# Side-chain replacements in a minibinder designed against sirohydrochlorin cobaltochelatase

The target was sirohydrochlorin cobaltochelatase from Peptococcus, possibly a single domain of the protein.

Target sequence: MNNTAVVILGHGSRRSEGQVTVTQTADRYRQNHPEYRTAYAFMEFVEPTLPQITAELYEDGIRVFYVVPLFLSMGTHCAKHMPEMIATLRQGYPDAEFLLAPPLGADPLLCTIVEKRVQSLASDRSERGEERHDSDATL

Starting binder sequence: MSEEEEKAVAEFRKLFRKMMRVIVKASKAAERGQFKKLEELRKEFEKLEKRMKEIIENNNLSEETKEKMYAAIEFGRREMDKILENAQ

The predicted pose of the binder on its target:
Amino acid sequence: MNNTAVVILGHGSRRSEGQVTVTQTADRYRQNHPEYRTAYAFMEFVEPTLPQITAELYEDGIRVFYVVPLFLSMGTHCAKHMPEMIATLRQGYPDAEFLLAPPLGADPLLCTIVEKRVQSLASDRSERGEERHDSDATL
Amino acid sequence: MSEEEEKAVAEFRKLFRKMMRVIVKASKAAERGQFKKLEELRKEFEKLEKRMKEIIENNNLSEETKEKMYAAIEFGRREMDKILENAQ
Repeated sequence: MNNTAVVILGHGSRRSEGQVTVTQTADRYRQNHPEYRTAYAFMEFVEPTLPQITAELYEDGIRVFYVVPLFLSMGTHCAKHMPEMIATLRQGYPDAEFLLAPPLGADPLLCTIVEKRVQSLASDRSERGEERHDSDATL
Repeated sequence: MSEEEEKAVAEFRKLFRKMMRVIVKASKAAERGQFKKLEELRKEFEKLEKRMKEIIENNNLSEETKEKMYAAIEFGRREMDKILENAQ
């Protein structure tokens, strides 16, 4: 029934922080979108790699791969290697479709996230100012 | 592209997919600390690599096709090497 996978693709890092963001995003997407097989992968340093998860999903019957890079920009290294990797996978799996989304980049929703962060900081600043004022007033 | 070249490409693709299955098994064996199994899978990978190179050498292929085939072999080699390095 479901022959489509969403692969949340991280850059990969020897530090575990970046890995957690990728796996948590994949988990949340999976919970909200049970119509897809949701997986995660990394470009470098960390497993599973995109080729590895592709091979596994293909054996499970997946034939449509939505690859979604979860990083702000490609960077020089990923910009070169991503097209080569996708081209090799397409050649090896000719009965499968690989659709690569652009990275998060300049998506307007990033500005919405920044706005929320600024609002939170401004709220924290007002609360701290109120506490200082309150403390002074009682004395 | 000739019928001979198309047949060689199709056979090469079947071996490539088999190589990728071996890579997935090797990744899982490494995670589980199954070093005897990992060594068996490394040997299986190398037999597939050799057979894929033989397809390139034993068929009359265009230079473009040879380049793509060697690139696919190198791609699989890099994936296997990542697994072996991480298992150390």

All structures were computed, and every gain, loss or preservation of binding described here was a prediction rather than a measurement.

## Trial 1: V24Y

V24, in the binder's first helix, rested against target Q52 and E56. Replacing it with tyrosine caused a large predicted loss, and the variant could not be placed reliably on the target. The space that held a compact valine was probably too tight for an aromatic ring.

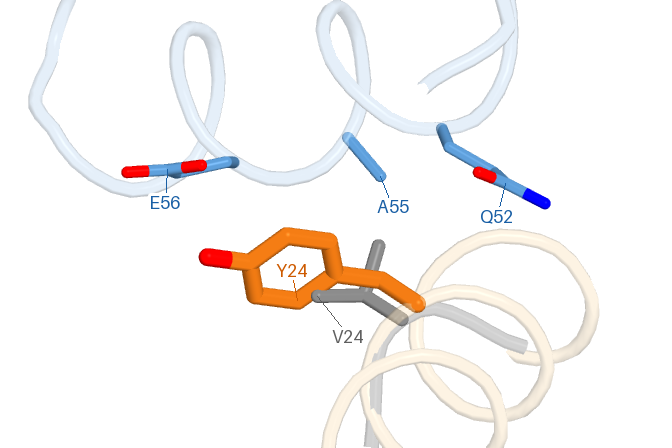
V24Y beside target Q52, A55 and E56, with the old side chain in gray, the new one in orange and target residues in blue. The close-ups each come from a single predicted structure, whose polar contacts are dashed; only those that persist from model to model count as bonds in the text.

## Trial 2: E31K

E31, further along the first helix, had no persistent contact with the target. Lysine at this position brought a predicted gain, and the variant became the parent sequence. K31 lay against target E47. No salt bridge was seen, but reversing the charge near this acidic loop residue plausibly turned a repulsion into an attraction.

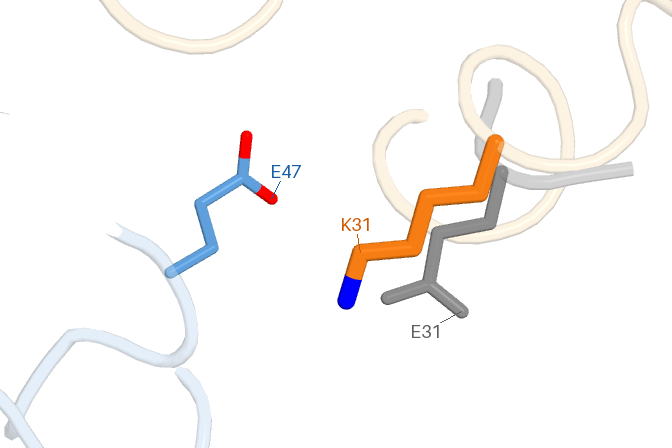
E31K shown with target E47.

## Trial 3: R17Q

In the first helix, R17 formed a hydrogen bond to the backbone of target G92 and leaned on target Y93. The glutamine variant showed a predicted gain and was carried forward. Q17 kept both interactions, suggesting that a neutral hydrogen-bond donor sufficed at the end of this target helix.

Elsewhere, binder M20 gained contact with target A55 and binder K28 formed a salt bridge with target E56, while binder V24 lost touch with E56. The shorter side chain may have let the helix settle differently.

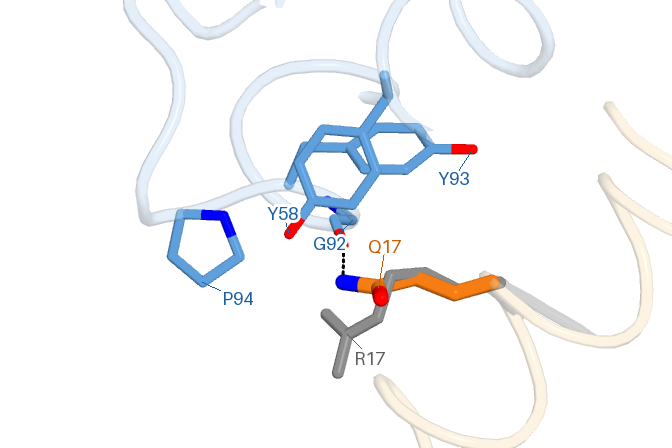
R17Q near target Y58, G92, Y93 and P94.

## Trial 4: S27E

The small first-helix residue S27 was hydrogen-bonded to target E47. A large predicted loss followed its replacement with glutamate, and no dependable binding arrangement emerged. The likely cause was the exchange of a hydroxyl, which can donate a hydrogen bond to a carboxylate, for a longer side chain that would repel one.

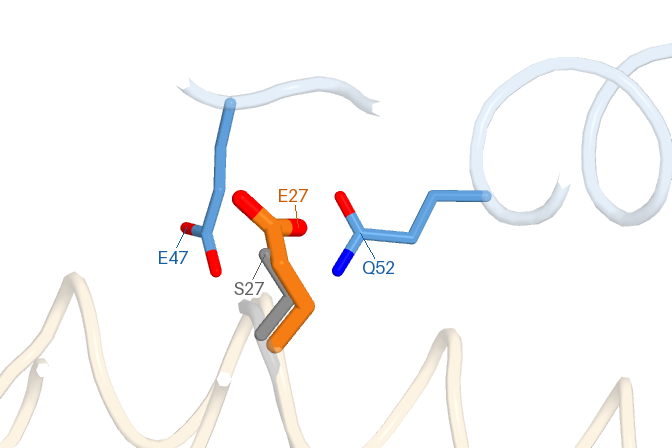
S27E alongside target E47 and Q52.

## Trial 5: F75H

F75, in the binder's third helix, sat on a largely nonpolar patch formed by target P51, M85, T88 and L89. With histidine in its place, the predicted loss was large. H75 retained only the contact with T88. Binder V24 regained its contact with target E56, but the salt bridge from binder K28 to E56 disappeared. A smaller, polar ring probably covered this hydrophobic surface poorly.

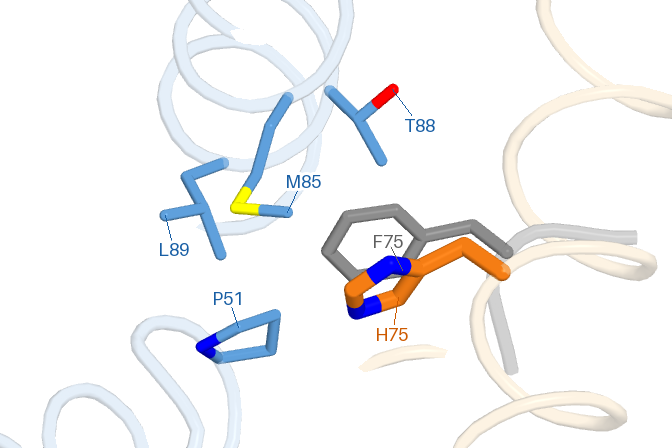
F75H at target P51, M85, T88 and L89.

## Trial 6: K68R

K68 in the third helix lay against target Q91. Exchanging it for arginine left predicted binding about the same, so lysine was retained. R68 touched the same glutamine, and either long, basic side chain appeared able to provide this contact.

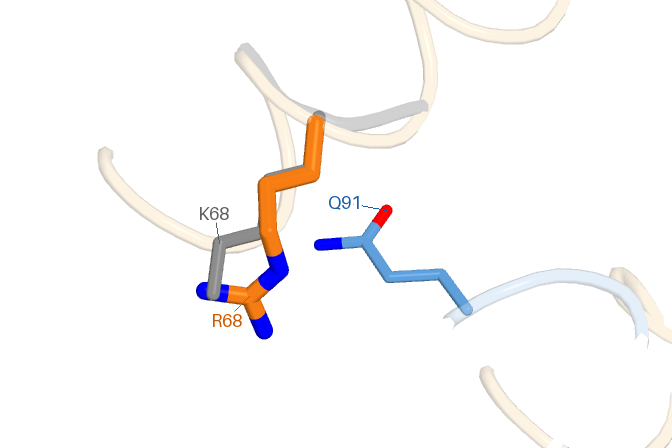
K68R next to target Q91.

## Trial 7: F16T

The ring of F16, in the first helix, rested on target T88 and G92. Threonine produced a large predicted loss, leaving the binder without a well-defined position on the target. Because glycine has no side chain, it exposes a stretch of helix that a broad ring can cover. Threonine was probably too short and polar to do so, and its branched shape is also less favorable in a helix.

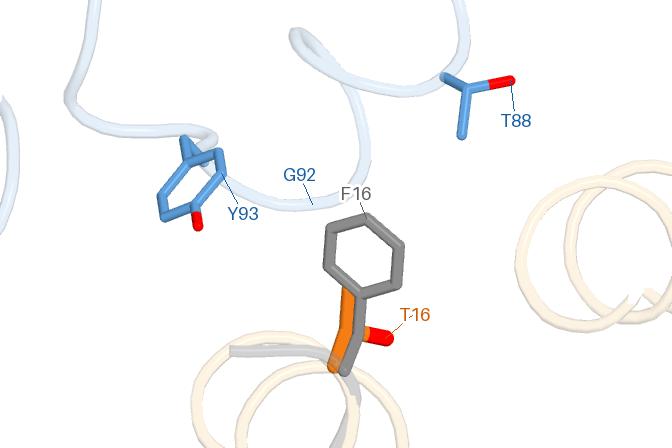
F16T laid onto the pose of the parent sequence, with target T88, G92 and Y93.

## Trial 8: I83H

I83 in the third helix only grazed target E47 and Q52. Its replacement with histidine nevertheless led to a large predicted loss, with no convincing model of the complex. Such faint contacts did not explain the result. Isoleucine may have supported the binder's own helical packing, or the histidine ring may have crowded the interface.

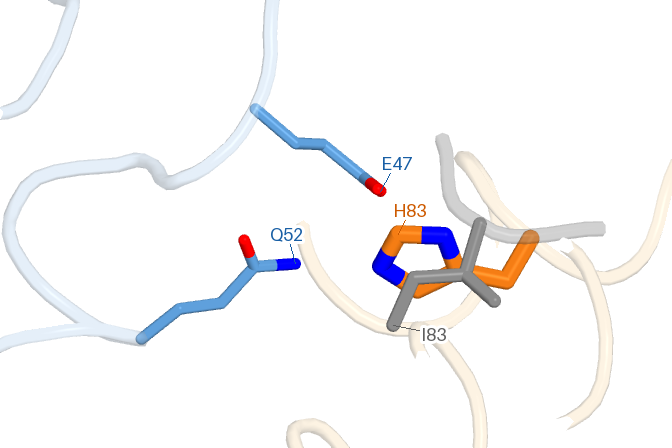
I83H with target E47 and Q52.

## Trial 9: F75M

F75, which covered target P51, M85, T88 and L89, was next changed to methionine. The result was a predicted gain, and this variant became the parent sequence. M75 reached the same target residues, although binder F16 no longer touched target T88. Taken with the histidine variant, this suggested that the patch needed a hydrophobic partner but not an aromatic one. Methionine's flexibility may have allowed a closer fit.

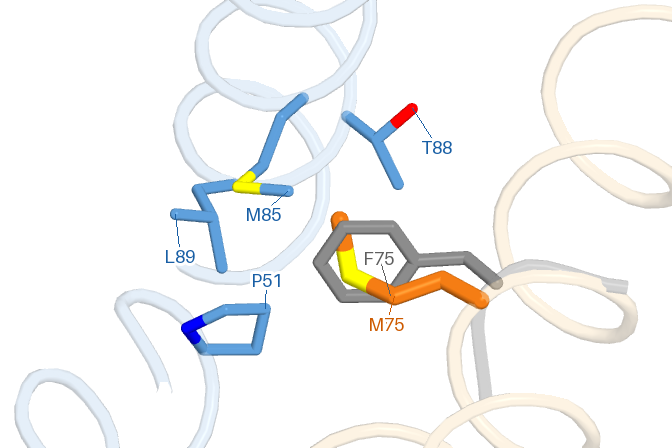
F75M against target P51, M85, T88 and L89.

## Trial 10: M20L

M20, in the first helix, contacted target P51 and A55. Leucine gave neither a clear predicted gain nor a clear loss, and methionine stayed. L20 kept the contact with A55 and traded P51 for target Y93, while binder F16 lost a contact it had been making with Y93. The two similarly sized hydrophobic residues seemed to fill this region in different but equivalent ways.

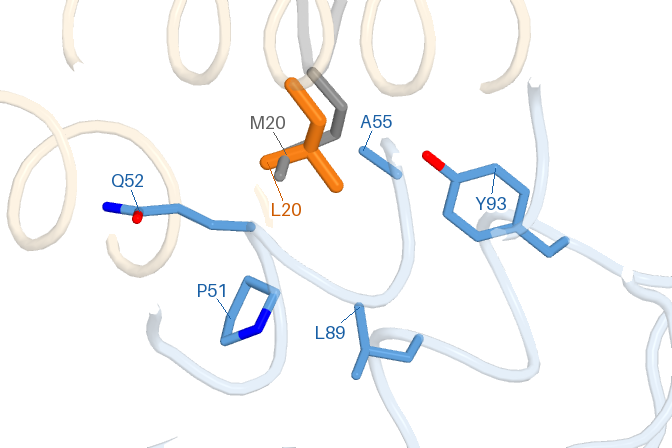
M20L among target P51, Q52, A55, L89 and Y93.

## Trial 11: K28Y

In the parent sequence at this stage, first-helix K28 made only glancing contact with target E56. Predicted binding was essentially unchanged with tyrosine, which was not adopted. Y28 both lay against E56 and formed a hydrogen bond to it. The added interaction may have been worth little because water competes well for exposed polar groups.

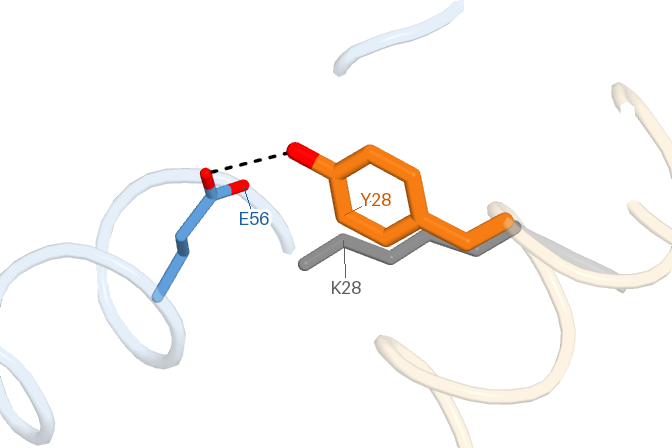
K28Y beside target E56.

## Trial 12: R78S

R78 in the third helix had no lasting contact with the target. Shortening it to serine made no appreciable difference to predicted binding, and the parent sequence was kept. S78 did not engage the target either, so neither length nor charge appeared important here.

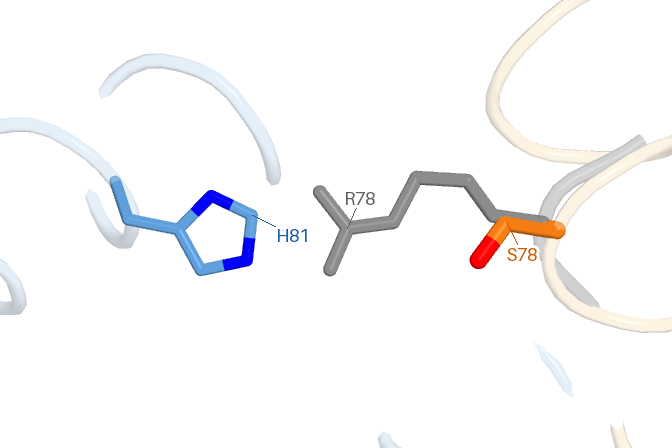
R78S shown with target H81.

## Trial 13: E79F

E79, in the third helix, formed hydrogen bonds to target T49 and Q52 and nestled against T49 and P51. Phenylalanine incurred a large predicted loss. F79 still touched T49 and P51, but both hydrogen bonds were gone.

The change also spread across the interface: binder F16 shifted from target Y93 to T88, binder M20 lost target A55, and binder M75 lost target M85. The ring probably deprived the target's polar groups of a partner while also displacing the neighboring hydrophobic contacts.

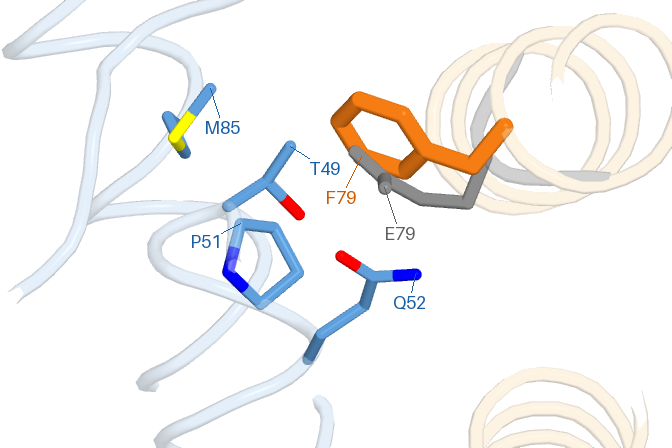
E79F at target T49, P51, Q52 and M85.

## Trial 14: R13T

R13, early in the first helix, formed a hydrogen bond to the backbone of target Q91 and rested on target P94. The threonine variant was predicted to bind about as well and was not carried forward. T13 kept only the P94 contact, while binder K68 gained a hydrogen bond to Q91 involving the backbone. That bond may have compensated for the one lost.

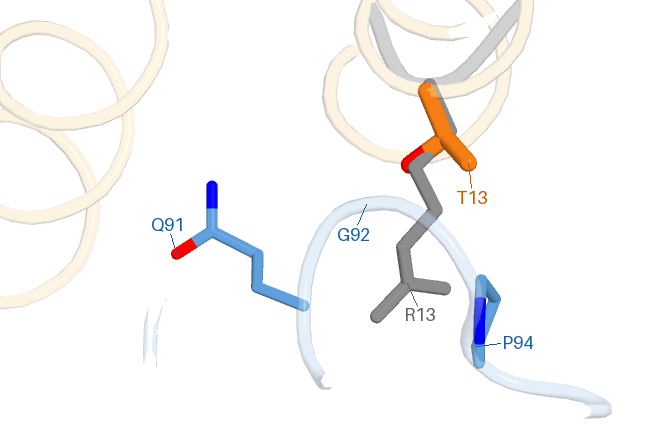
R13T near target Q91, G92 and P94.

## Trial 15: K28M

K28, which just brushed target E56, was replaced with methionine. Again predicted binding held roughly level, and lysine remained. M28 made no sustained contact with the target. Since lysine, tyrosine and methionine fared alike, this position probably contributed little in this background.

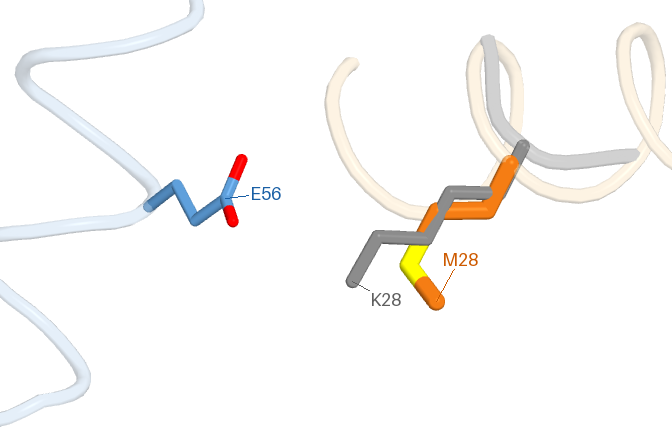
K28M with target E56.

## Trial 16: A71M

A71 in the third helix made marginal contact with target T88. No clear predicted gain or loss came from extending it to methionine, so alanine was kept. M71 reached target E84. There was apparently room for the longer side chain, but a nonpolar group had little to gain beside an acidic residue.

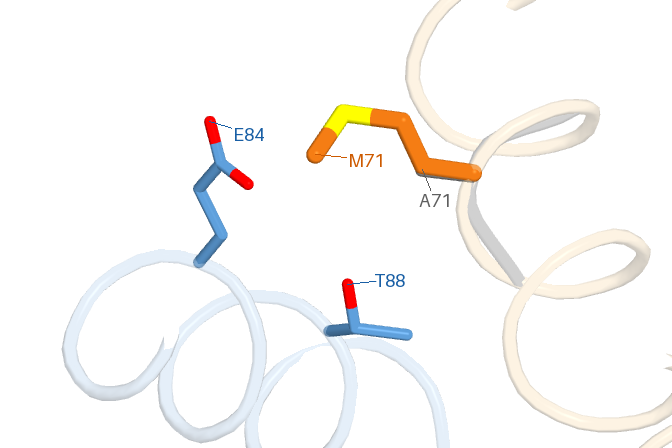
A71M alongside target E84 and T88.

## Trial 17: R13S

R13, with its hydrogen bond to the backbone of target Q91 and its contact with target P94, was changed to serine. Predicted binding was largely preserved, and the parent sequence stood. S13 kept the hydrogen bond but no longer touched P94, the reverse of the threonine variant. Neither interaction therefore seemed indispensable on its own.

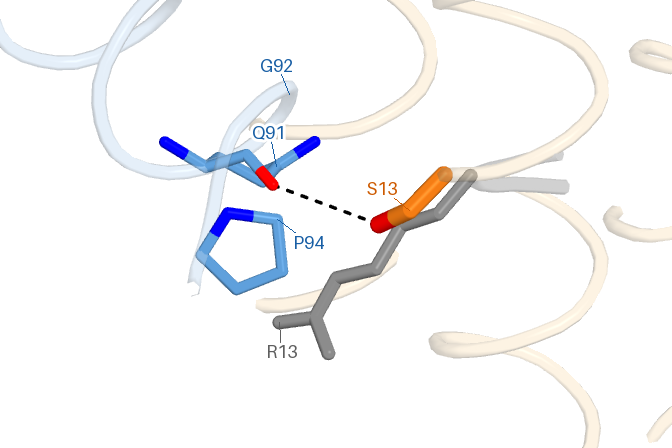
R13S near target Q91, G92 and P94.

## Final design

The best design was that of trial 9, which combined E31K, R17Q and F75M. It showed a large predicted gain over the starting binder, and its interface was modelled with confidence.

Final binder sequence: MSEEEEKAVAEFRKLFQKMMRVIVKASKAAKRGQFKKLEELRKEFEKLEKRMKEIIENNNLSEETKEKMYAAIEMGRREMDKILENAQ

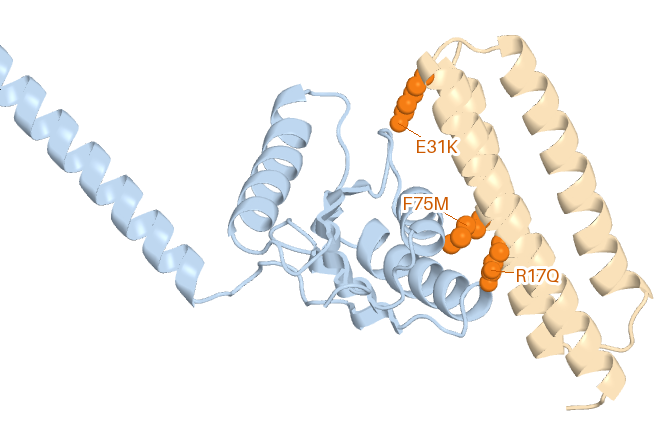
The final complex, with the target in pale blue, the binder in pale orange and the side chains that differ from the start as orange spheres.

## What the predictions favor against this target

The predictions favored hydrophobic cover for the two target helices that carry P51 and A55 on one side and M85, T88, L89 and G92 on the other. On the binder, this meant methionine at position 75, where phenylalanine was less good and histidine much worse. It also meant a large nonpolar residue such as phenylalanine at 16, and methionine or leucine at 20.

Around this core, the models favored polar partners. Binder E79 bonded to target T49 and Q52, and glutamine was preferred to arginine at binder position 17, facing the backbone of target G92. Target E47 was best met by the small donor S27 and by lysine in place of glutamate at binder position 31, although a steady K31 contact was not evident in the final model. Binder N86 also bonded to E47, binder R21 formed a salt bridge with target E59, and binder K82 touched target T49, but these residues were not varied.

Binder positions 13, 28, 68, 71 and 78 tolerated the replacements tried without a predicted gain, even where a new contact appeared. The predictions argued against acidic side chains facing target E47, aromatic rings in place of binder V24, E79 or I83, and smaller, more polar residues at binder positions 16 and 75.